The target is pyridoxamine 5'-phosphate oxidase from Actinomycetota.

Target sequence: MGQVYEQIDGKIRDFLMAQRVFFVATAPSGADGHVNVSPKGLTDSFAVIGPHQVAYYEYGGSGIETMAHLRENGRIVLMVCAFDGPPKIYRLHGRGEAVLAEDPRAAELIAHFPAPPHVGLRSIVVIDVTRVSDSCGYGVPLMSYEGDRDLLVRF

Starting binder sequence: SVEMWVEYFMNLLRKVKEAKERGEEPSETNVDALKATLKKFKKEGHIEIYKELKKELEEVLAM

Co-folded model of the target and the binder:
């Protein structure tokens, strides 16, 4: 049992910005294509630009499939859930565009984030949010945050 | 944090300065990011940081 919201309000924004991970799903238009789902870090890599627009930093991995799907049809959903405190799931549905790090628009988009990008930014995925929904999240287990894996040294 | 954004600004500024010292056209993307970061400092009330870094950017661009 869930609700549909007209926009990302302050309560939803605060919830989204508090979580440590979110999930992104995209799919090709063809019936034989595969749905892609990617986990993404949320703390410094996610921005709520406005009541109908969010963005996240894309560094690679399964992001290549995401970029191909967005170019084909733009369909995207972002899911965020609570692993501690009150259970809740939010889904942000919309149309996404991958703005390359070299694109002239990138600089203005980056300014909306709580932190600048790390070295190796490939794109900024900008989502025009067309549907905001929630669900209870009772099936999501409780977990403790122990830190980001980005503490690994890279040379 | 504001410290992370200052470090980001200084790293981009160094790249633009080095390009100008080589007689090359600096990256348009890097210059745009410097300007957007200044606007962020001003909008968020970091006025002294804004003034100082704006002056540094103007000096580098005038090289």
């Amino acid at each position: 049992m869930g609700q549909v919201y007209e926009q990302i309000d302050g309560k939803i924004r605060d919830f989204l910005m508090a979580q440590r991970v979110f999930f992104v799903a995209t799919a090709p238009s063809g019936a034989d294509g595969h749905v892609n789902v990617s986990p993404k870090g949320l703390t410094d890599s996610f921005a709520v630009i406005g009541p109908h627009q969010v963005a996240y930093y894309e560094y690679g991995g399964s992001g290549i499939e995401t970029m191909a799907h967005l170019r084909e049809n733009g369909r995207i959903v972002l899911m965020v859930c609570a692993f501690d405190g009150p259970p809740k799931i939010y889904r942000l549905h919309g149309r996404g565009e991958a703005v390359l790090a070299e694109d002239p628009r990138a600089a203005e988009l980056i300014a909306h984030f709580p932190a600048p990008p790390h070295v190796g930014l490939r794109s900024i995925v900008v989502i025009d949010v067309t549907r905001v929904s929630d669900s209870c999240g009772y099936g999501v287990p409780l977990m403790s945050y122990e830190g980001d894996r980005d503490l690994l040294v890279r040379f | 944090s504001v410290e992370m954004w200052v470090e980001y600004f200084m790293n981009l500024l160094r790249k633009v300065k080095e390009a100008k010292e080589r007689g090359e056209e600096p990256s348009e993307t890097n210059v745009d990011a410097l300007k957007a970061t200044l606007k962020k400092f001003k909008k968020e009330g970091h006025i002294e940081i804004y003034k100082e870094l704006k002056k540094e950017l103007e000096e580098v661009l005038a090289m």

The structures and binding effects that follow may be plausible, but all are computed and none is measured.

We begin by examining W5I, in the binder's first helix. Predicted binding to the target is diminished by it. In the starting design, W5 lies against the target's I110 and the loop residues P114, A115 and P116, and it donates a hydrogen bond to the backbone of P114. With isoleucine, the binder cannot be placed on the target with confidence, so we have no new contacts to read. A short, branched side chain may simply be unable to cover the surface that a broad ring covers. The starting sequence remains our working design.

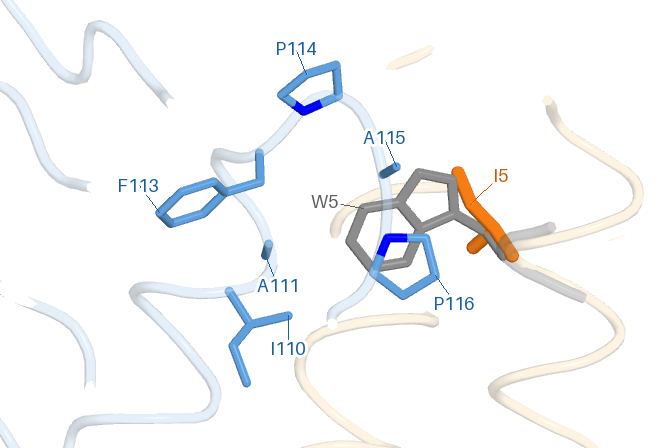
W5I laid onto the earlier pose near target I110 and P114 to P116, with the old side chain gray, the new one orange and the target's residues blue. Each close-up shows one of several predicted models, with close polar atoms joined by dashes; the discussion ignores those that don't recur across predictions.

Now to the second helix. Relative to the working design, D32L gives a better predicted binder. The aspartate only grazes P104 and A107 on the target's helix, whereas leucine settles against P104. A proline ring offers nothing to a negative charge, so a nonpolar partner plausibly suits it better. The gain comes even though the binder's A36 loses its packing against target A107. We carry L32 forward.

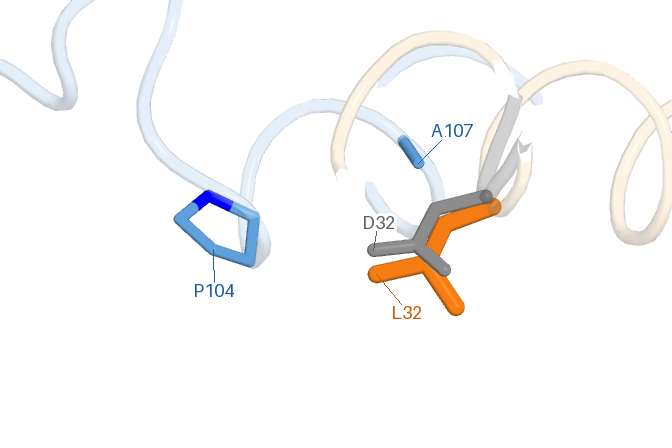
D32L beside target P104 and A107.

Next door, A33I: predicted binding goes up against the working design. Alanine reaches only the target's A107, while isoleucine keeps that contact and extends to I110. The binder's Y8 gives up its own contact with I110, so that target residue in effect changes partners. The likely benefit is a fuller nonpolar fit between the binder's helix and the target's. I33 joins the working design.

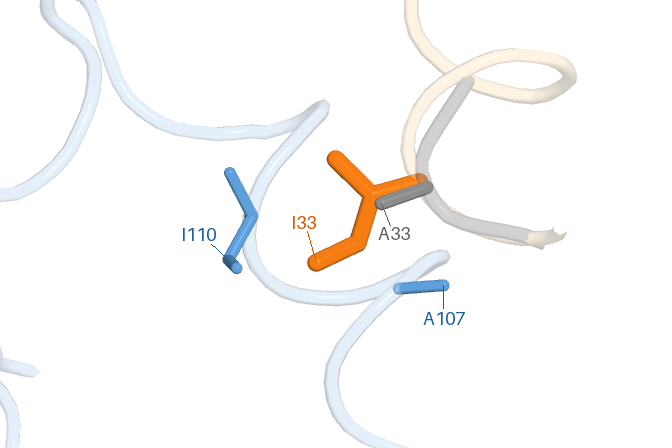
A33I with target A107 and I110.

Once E28Q/I33V is made, the modelled interaction with the target is undermined. The binder's E28 only brushes target P104, and glutamine finds no lasting partner. Valine at 33, one carbon shorter than isoleucine, still meets A107 but no longer reaches I110. That lost reach is the natural suspect, although with the changes made together we cannot assign the blame. Neither is kept.

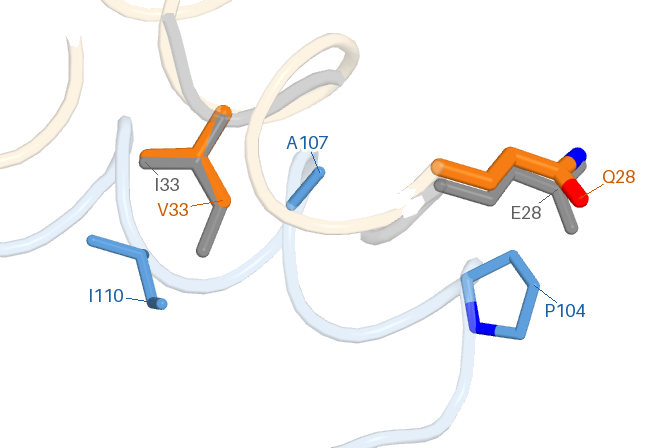
E28Q/I33V near target P104, A107 and I110.

Further along the second helix, K40F is predicted to weaken binding greatly. The binder's K40 rests against target A111 and hydrogen-bonds to the backbone of A111 and F113, where the target's helix gives way to a loop. Backbone carbonyls at the end of a helix are good partners for a positively charged amine. Phenylalanine has no donor to offer them, which may be why no reliable pose emerges. Lysine stays.

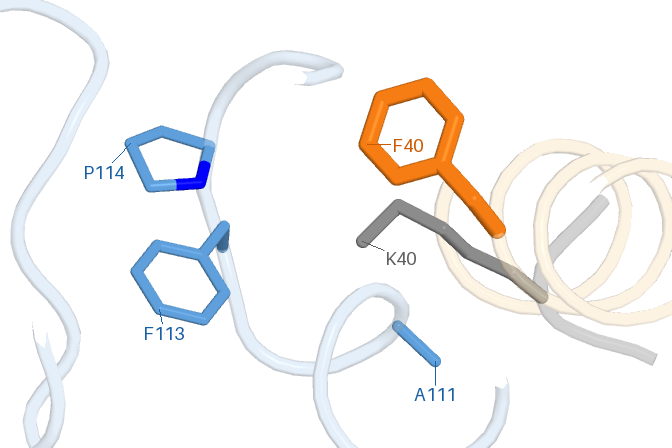
K40F near target A111, F113 and P114.

In this round we examine W5H/A36I. Predicted binding is sharply diminished, and the model has no convincing placement for the binder. Histidine puts a smaller, more polar ring where tryptophan covers the target's I110 and P114 to P116. Isoleucine adds bulk where alanine lightly touches target A107, E108 and A111. Poorer coverage at one site or crowding at the other could be responsible, and this pair cannot tell us which. Both changes are dropped.

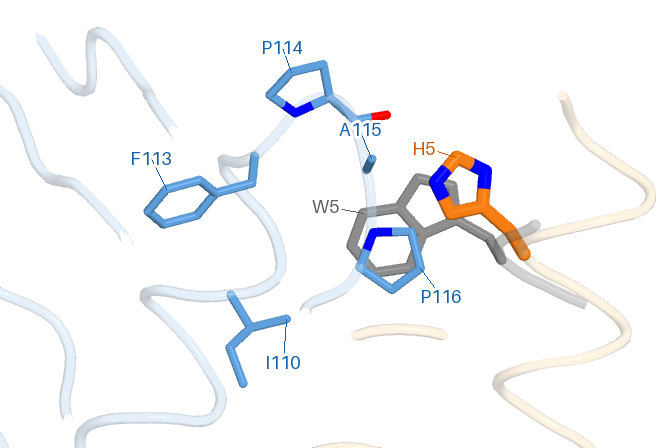
W5H laid onto the earlier pose, with target I110 and F113 to P116.

Compared with the working design, K40R makes a poorer predicted binder. Arginine keeps the positive charge and the hydrogen bonds to the backbone of target A111 and F113, but it loses lysine's packing against A111. Elsewhere, the binder's T29 gains a hydrogen bond to the backbone of target D103, and the design still falls short. It seems that position 40 needs the fit of the side chain as well as its donor group. We keep lysine.

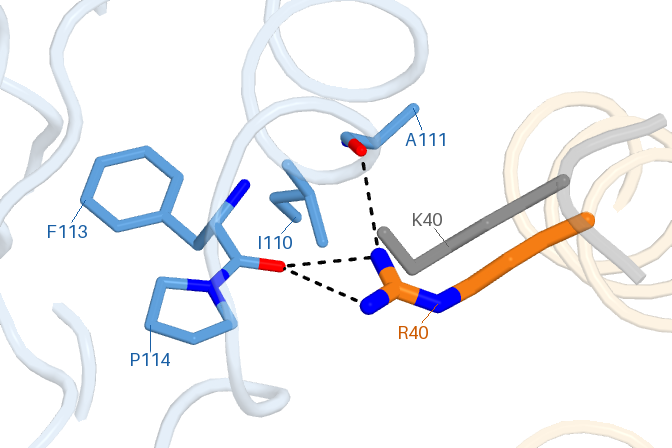
K40R with target I110, A111, F113 and P114.

Then L32Y: predicted binding is far down on the working design. Leucine sits against the target's P104, and with tyrosine the complex cannot be modelled confidently. Taken with the earlier aspartate, this suggests that the spot prefers a nonpolar side chain of moderate size, and that a long, rigid ring tipped with a hydroxyl is hard to accommodate. L32 remains.

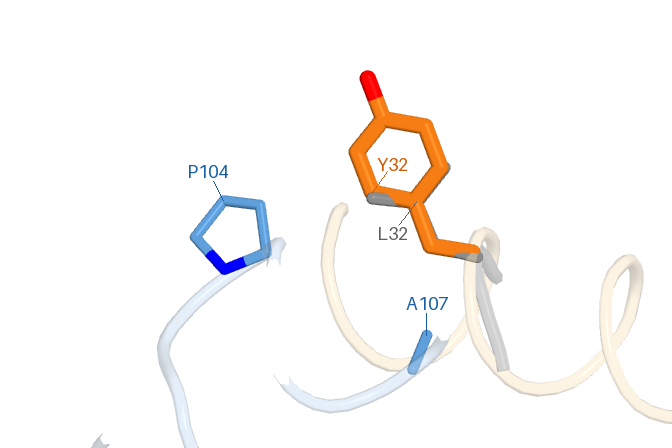
L32Y beside target P104 and A107.

With I33L in place, the modelled interaction is badly undermined. Yet leucine touches the same target residues as isoleucine, A107 and I110, and the binder even gains packing of M4 on target A115 and of A36 on target A107. The contacts do not explain this result. The two side chains are isomers that branch at different carbons, so their precise shape may be what matters. We stay with isoleucine.

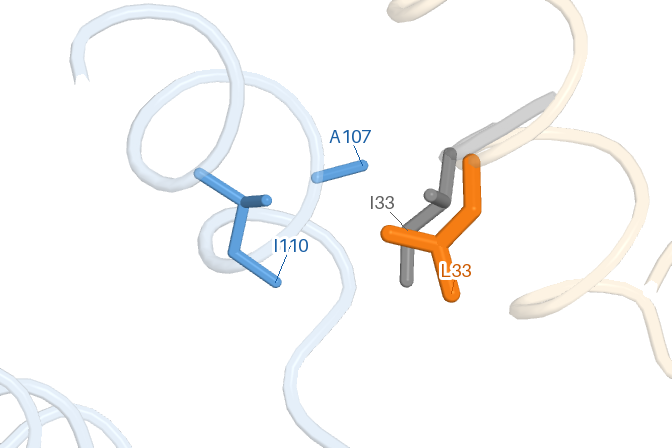
I33L with target A107 and I110.

At the same position, I33M is predicted to weaken binding. Methionine holds on to target A107 and I110 and stretches to A106, while the binder's A36 again picks up target A107. Once more, a wider set of contacts fails to bring a better outcome. One reading that fits all the residues tried here is that the site wants both enough length to reach I110 and a branch close to the backbone. Alanine and valine lack the length, leucine and methionine lack that branch, and isoleucine, which we retain, has both.

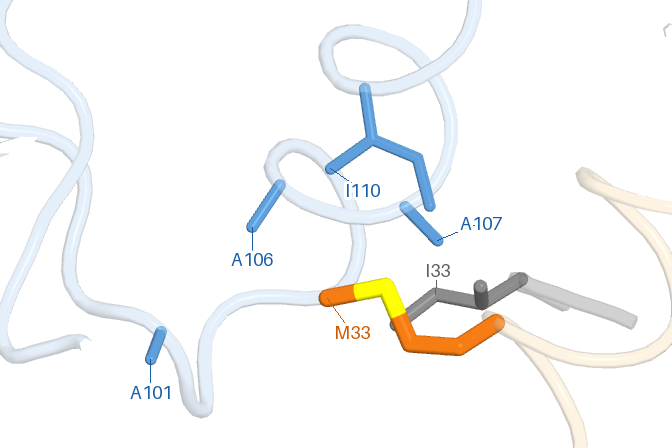
I33M with target A101, A106, A107 and I110.

Here we examine K40W. Predicted binding is greatly diminished, and no trustworthy pose is found. Tryptophan does carry a hydrogen-bond donor, but it is uncharged and fixed in a bulky ring. It probably cannot reproduce the way lysine lies along target A111 and reaches the backbone of A111 and F113. Both aromatic replacements fare worse than arginine, consistent with a site that favors a flexible, positive side chain. The working design is unchanged.

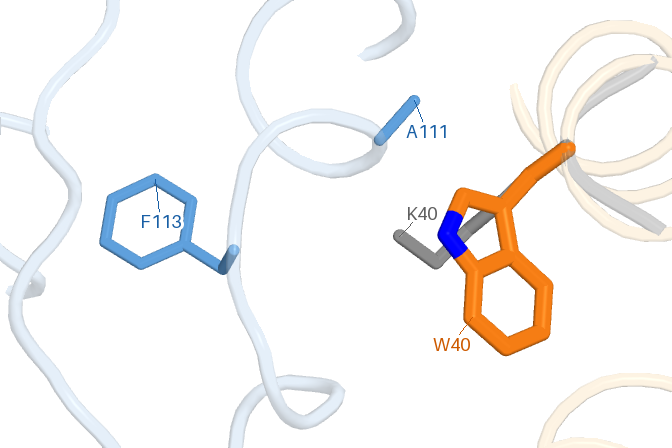
K40W laid onto the earlier pose, beside target A111 and F113.

Relative to the working design, M4Q/T29V yields a better predicted binder. In the first helix, glutamine rests on target P116 just as methionine does. In the second, threonine touches target E102 and D103 and hydrogen-bonds to the backbone of E102, while valine keeps only the packing on E102. Valine is close to threonine in shape, with a methyl in place of the hydroxyl, so that hydrogen bond appears dispensable. The contacts offer no clear reason for the gain, and neither change is tested alone. Both go forward.

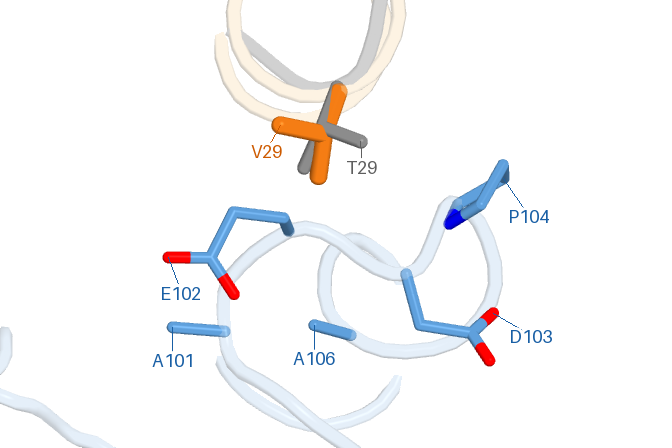
T29V with target A101, E102, D103, P104 and A106.

Back in the first helix, W5L: predicted binding drops steeply from the working design. Tryptophan's contacts with target I110 and P114 to P116 give way to a complex with no dependable pose. Leucine is nonpolar and comfortable in a helix, but like isoleucine it lacks a flat face. Hydrophobicity alone is apparently not enough for this proline-rich loop, and we discard the change.

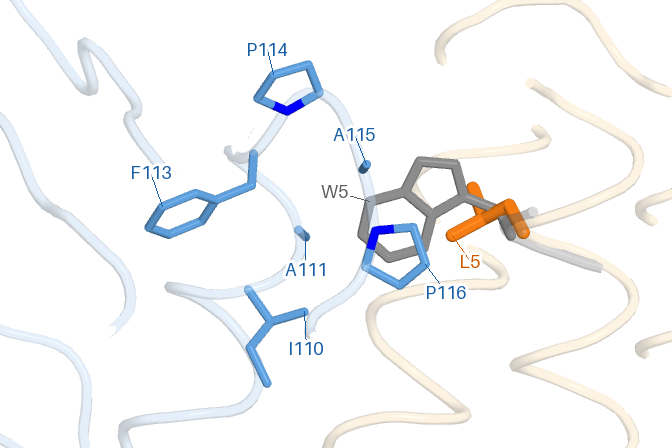
W5L laid onto the earlier pose, with target I110, A111 and F113 to P116.

Once W5F/T37V is made, the modelled interaction is strengthened. Phenylalanine keeps target A115 and P116 and adds F113, while giving up I110, P114 and tryptophan's hydrogen bond. The backbone of the binder's S1 now forms a hydrogen bond with the backbone of P114. At position 37, neither threonine nor valine makes a lasting contact with the target, though valine could act through the binder's own structure. We cannot divide the credit between the changes. We can infer that tryptophan's hydrogen bond is not essential here, and that a largely nonpolar aromatic ring is what the favored residues at position 5 share. Both changes enter the working design.

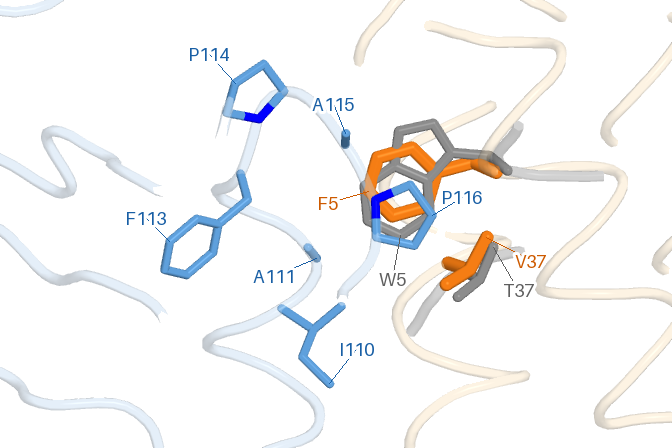
W5F/T37V, with target I110, A111 and F113 to P116.

One turn along that helix, Y8P is predicted to weaken binding severely. The binder's Y8 lies against target P116 and P117, a familiar pairing of an aromatic face with proline rings. Proline at position 8 removes that face and also lacks the backbone NH that a helix relies on. Either effect could explain why the binder has no credible placement. Tyrosine is retained.

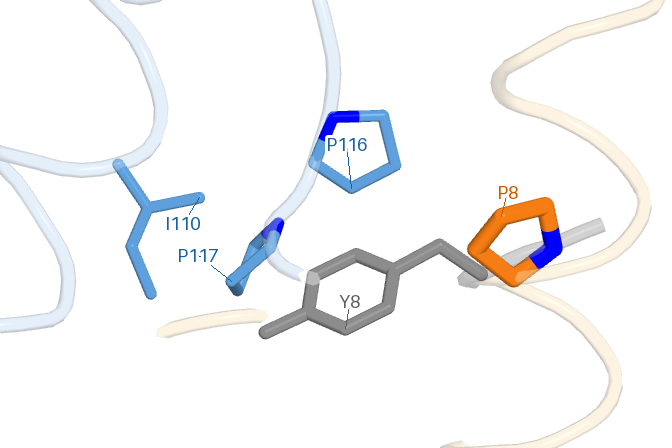
Y8P laid onto the earlier pose, near target I110, P116 and P117.

Now we examine K39M. Predicted binding is essentially unaffected by it. The binder's K39 forms a salt bridge with target E108, and methionine makes no persistent contact in its place. The bridge therefore seems to contribute little, perhaps because water competes for both charges. With nothing gained, the working design keeps K39.

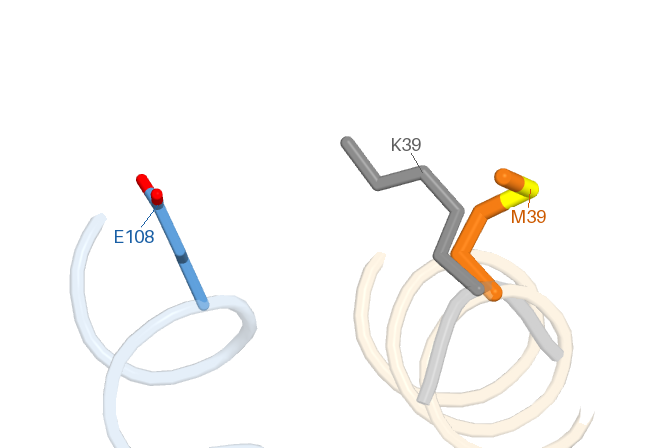
K39M beside target E108.

The best design overall carries M4Q/W5F/T29V/D32L/A33I/T37V. It is predicted to bind far better than the starting design, and its interface is modelled with confidence.

Final binder sequence: SVEQFVEYFMNLLRKVKEAKERGEEPSEVNVLILKAVLKKFKKEGHIEIYKELKKELEEVLAM

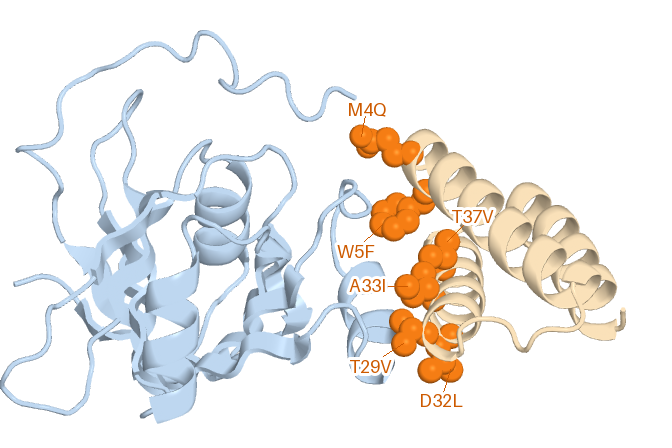
The whole final complex, with the target pale blue, the binder pale orange and the side chains that differ from the start shown as orange spheres.

So what does this target want from a binder? Along the target's loop from F113 to P117, the predictions favor aromatic faces on the binder's first helix: phenylalanine at 5, or tryptophan in the earlier designs, and tyrosine at 8. Q4 and the backbone of S1 complete that side. Along the target's helix, they favor closely fitted nonpolar side chains, with leucine at 32 on P104 and isoleucine at 33 across A107 and I110. The binder's V29 lies against target E102 and P104, and its A36 against E108. Where the target's helix ends, they favor lysine at 40, lying on A111 and bonding to the backbone of A111 and F113. The salt bridge from binder position 39 to E108 looks optional.

The predictions argue against branched aliphatic residues at 5, proline at 8, aspartate or tyrosine at 32, and aromatic rings or even arginine at 40. At 33 they favor isoleucine over its close relatives, even those that touch as much of the target or more.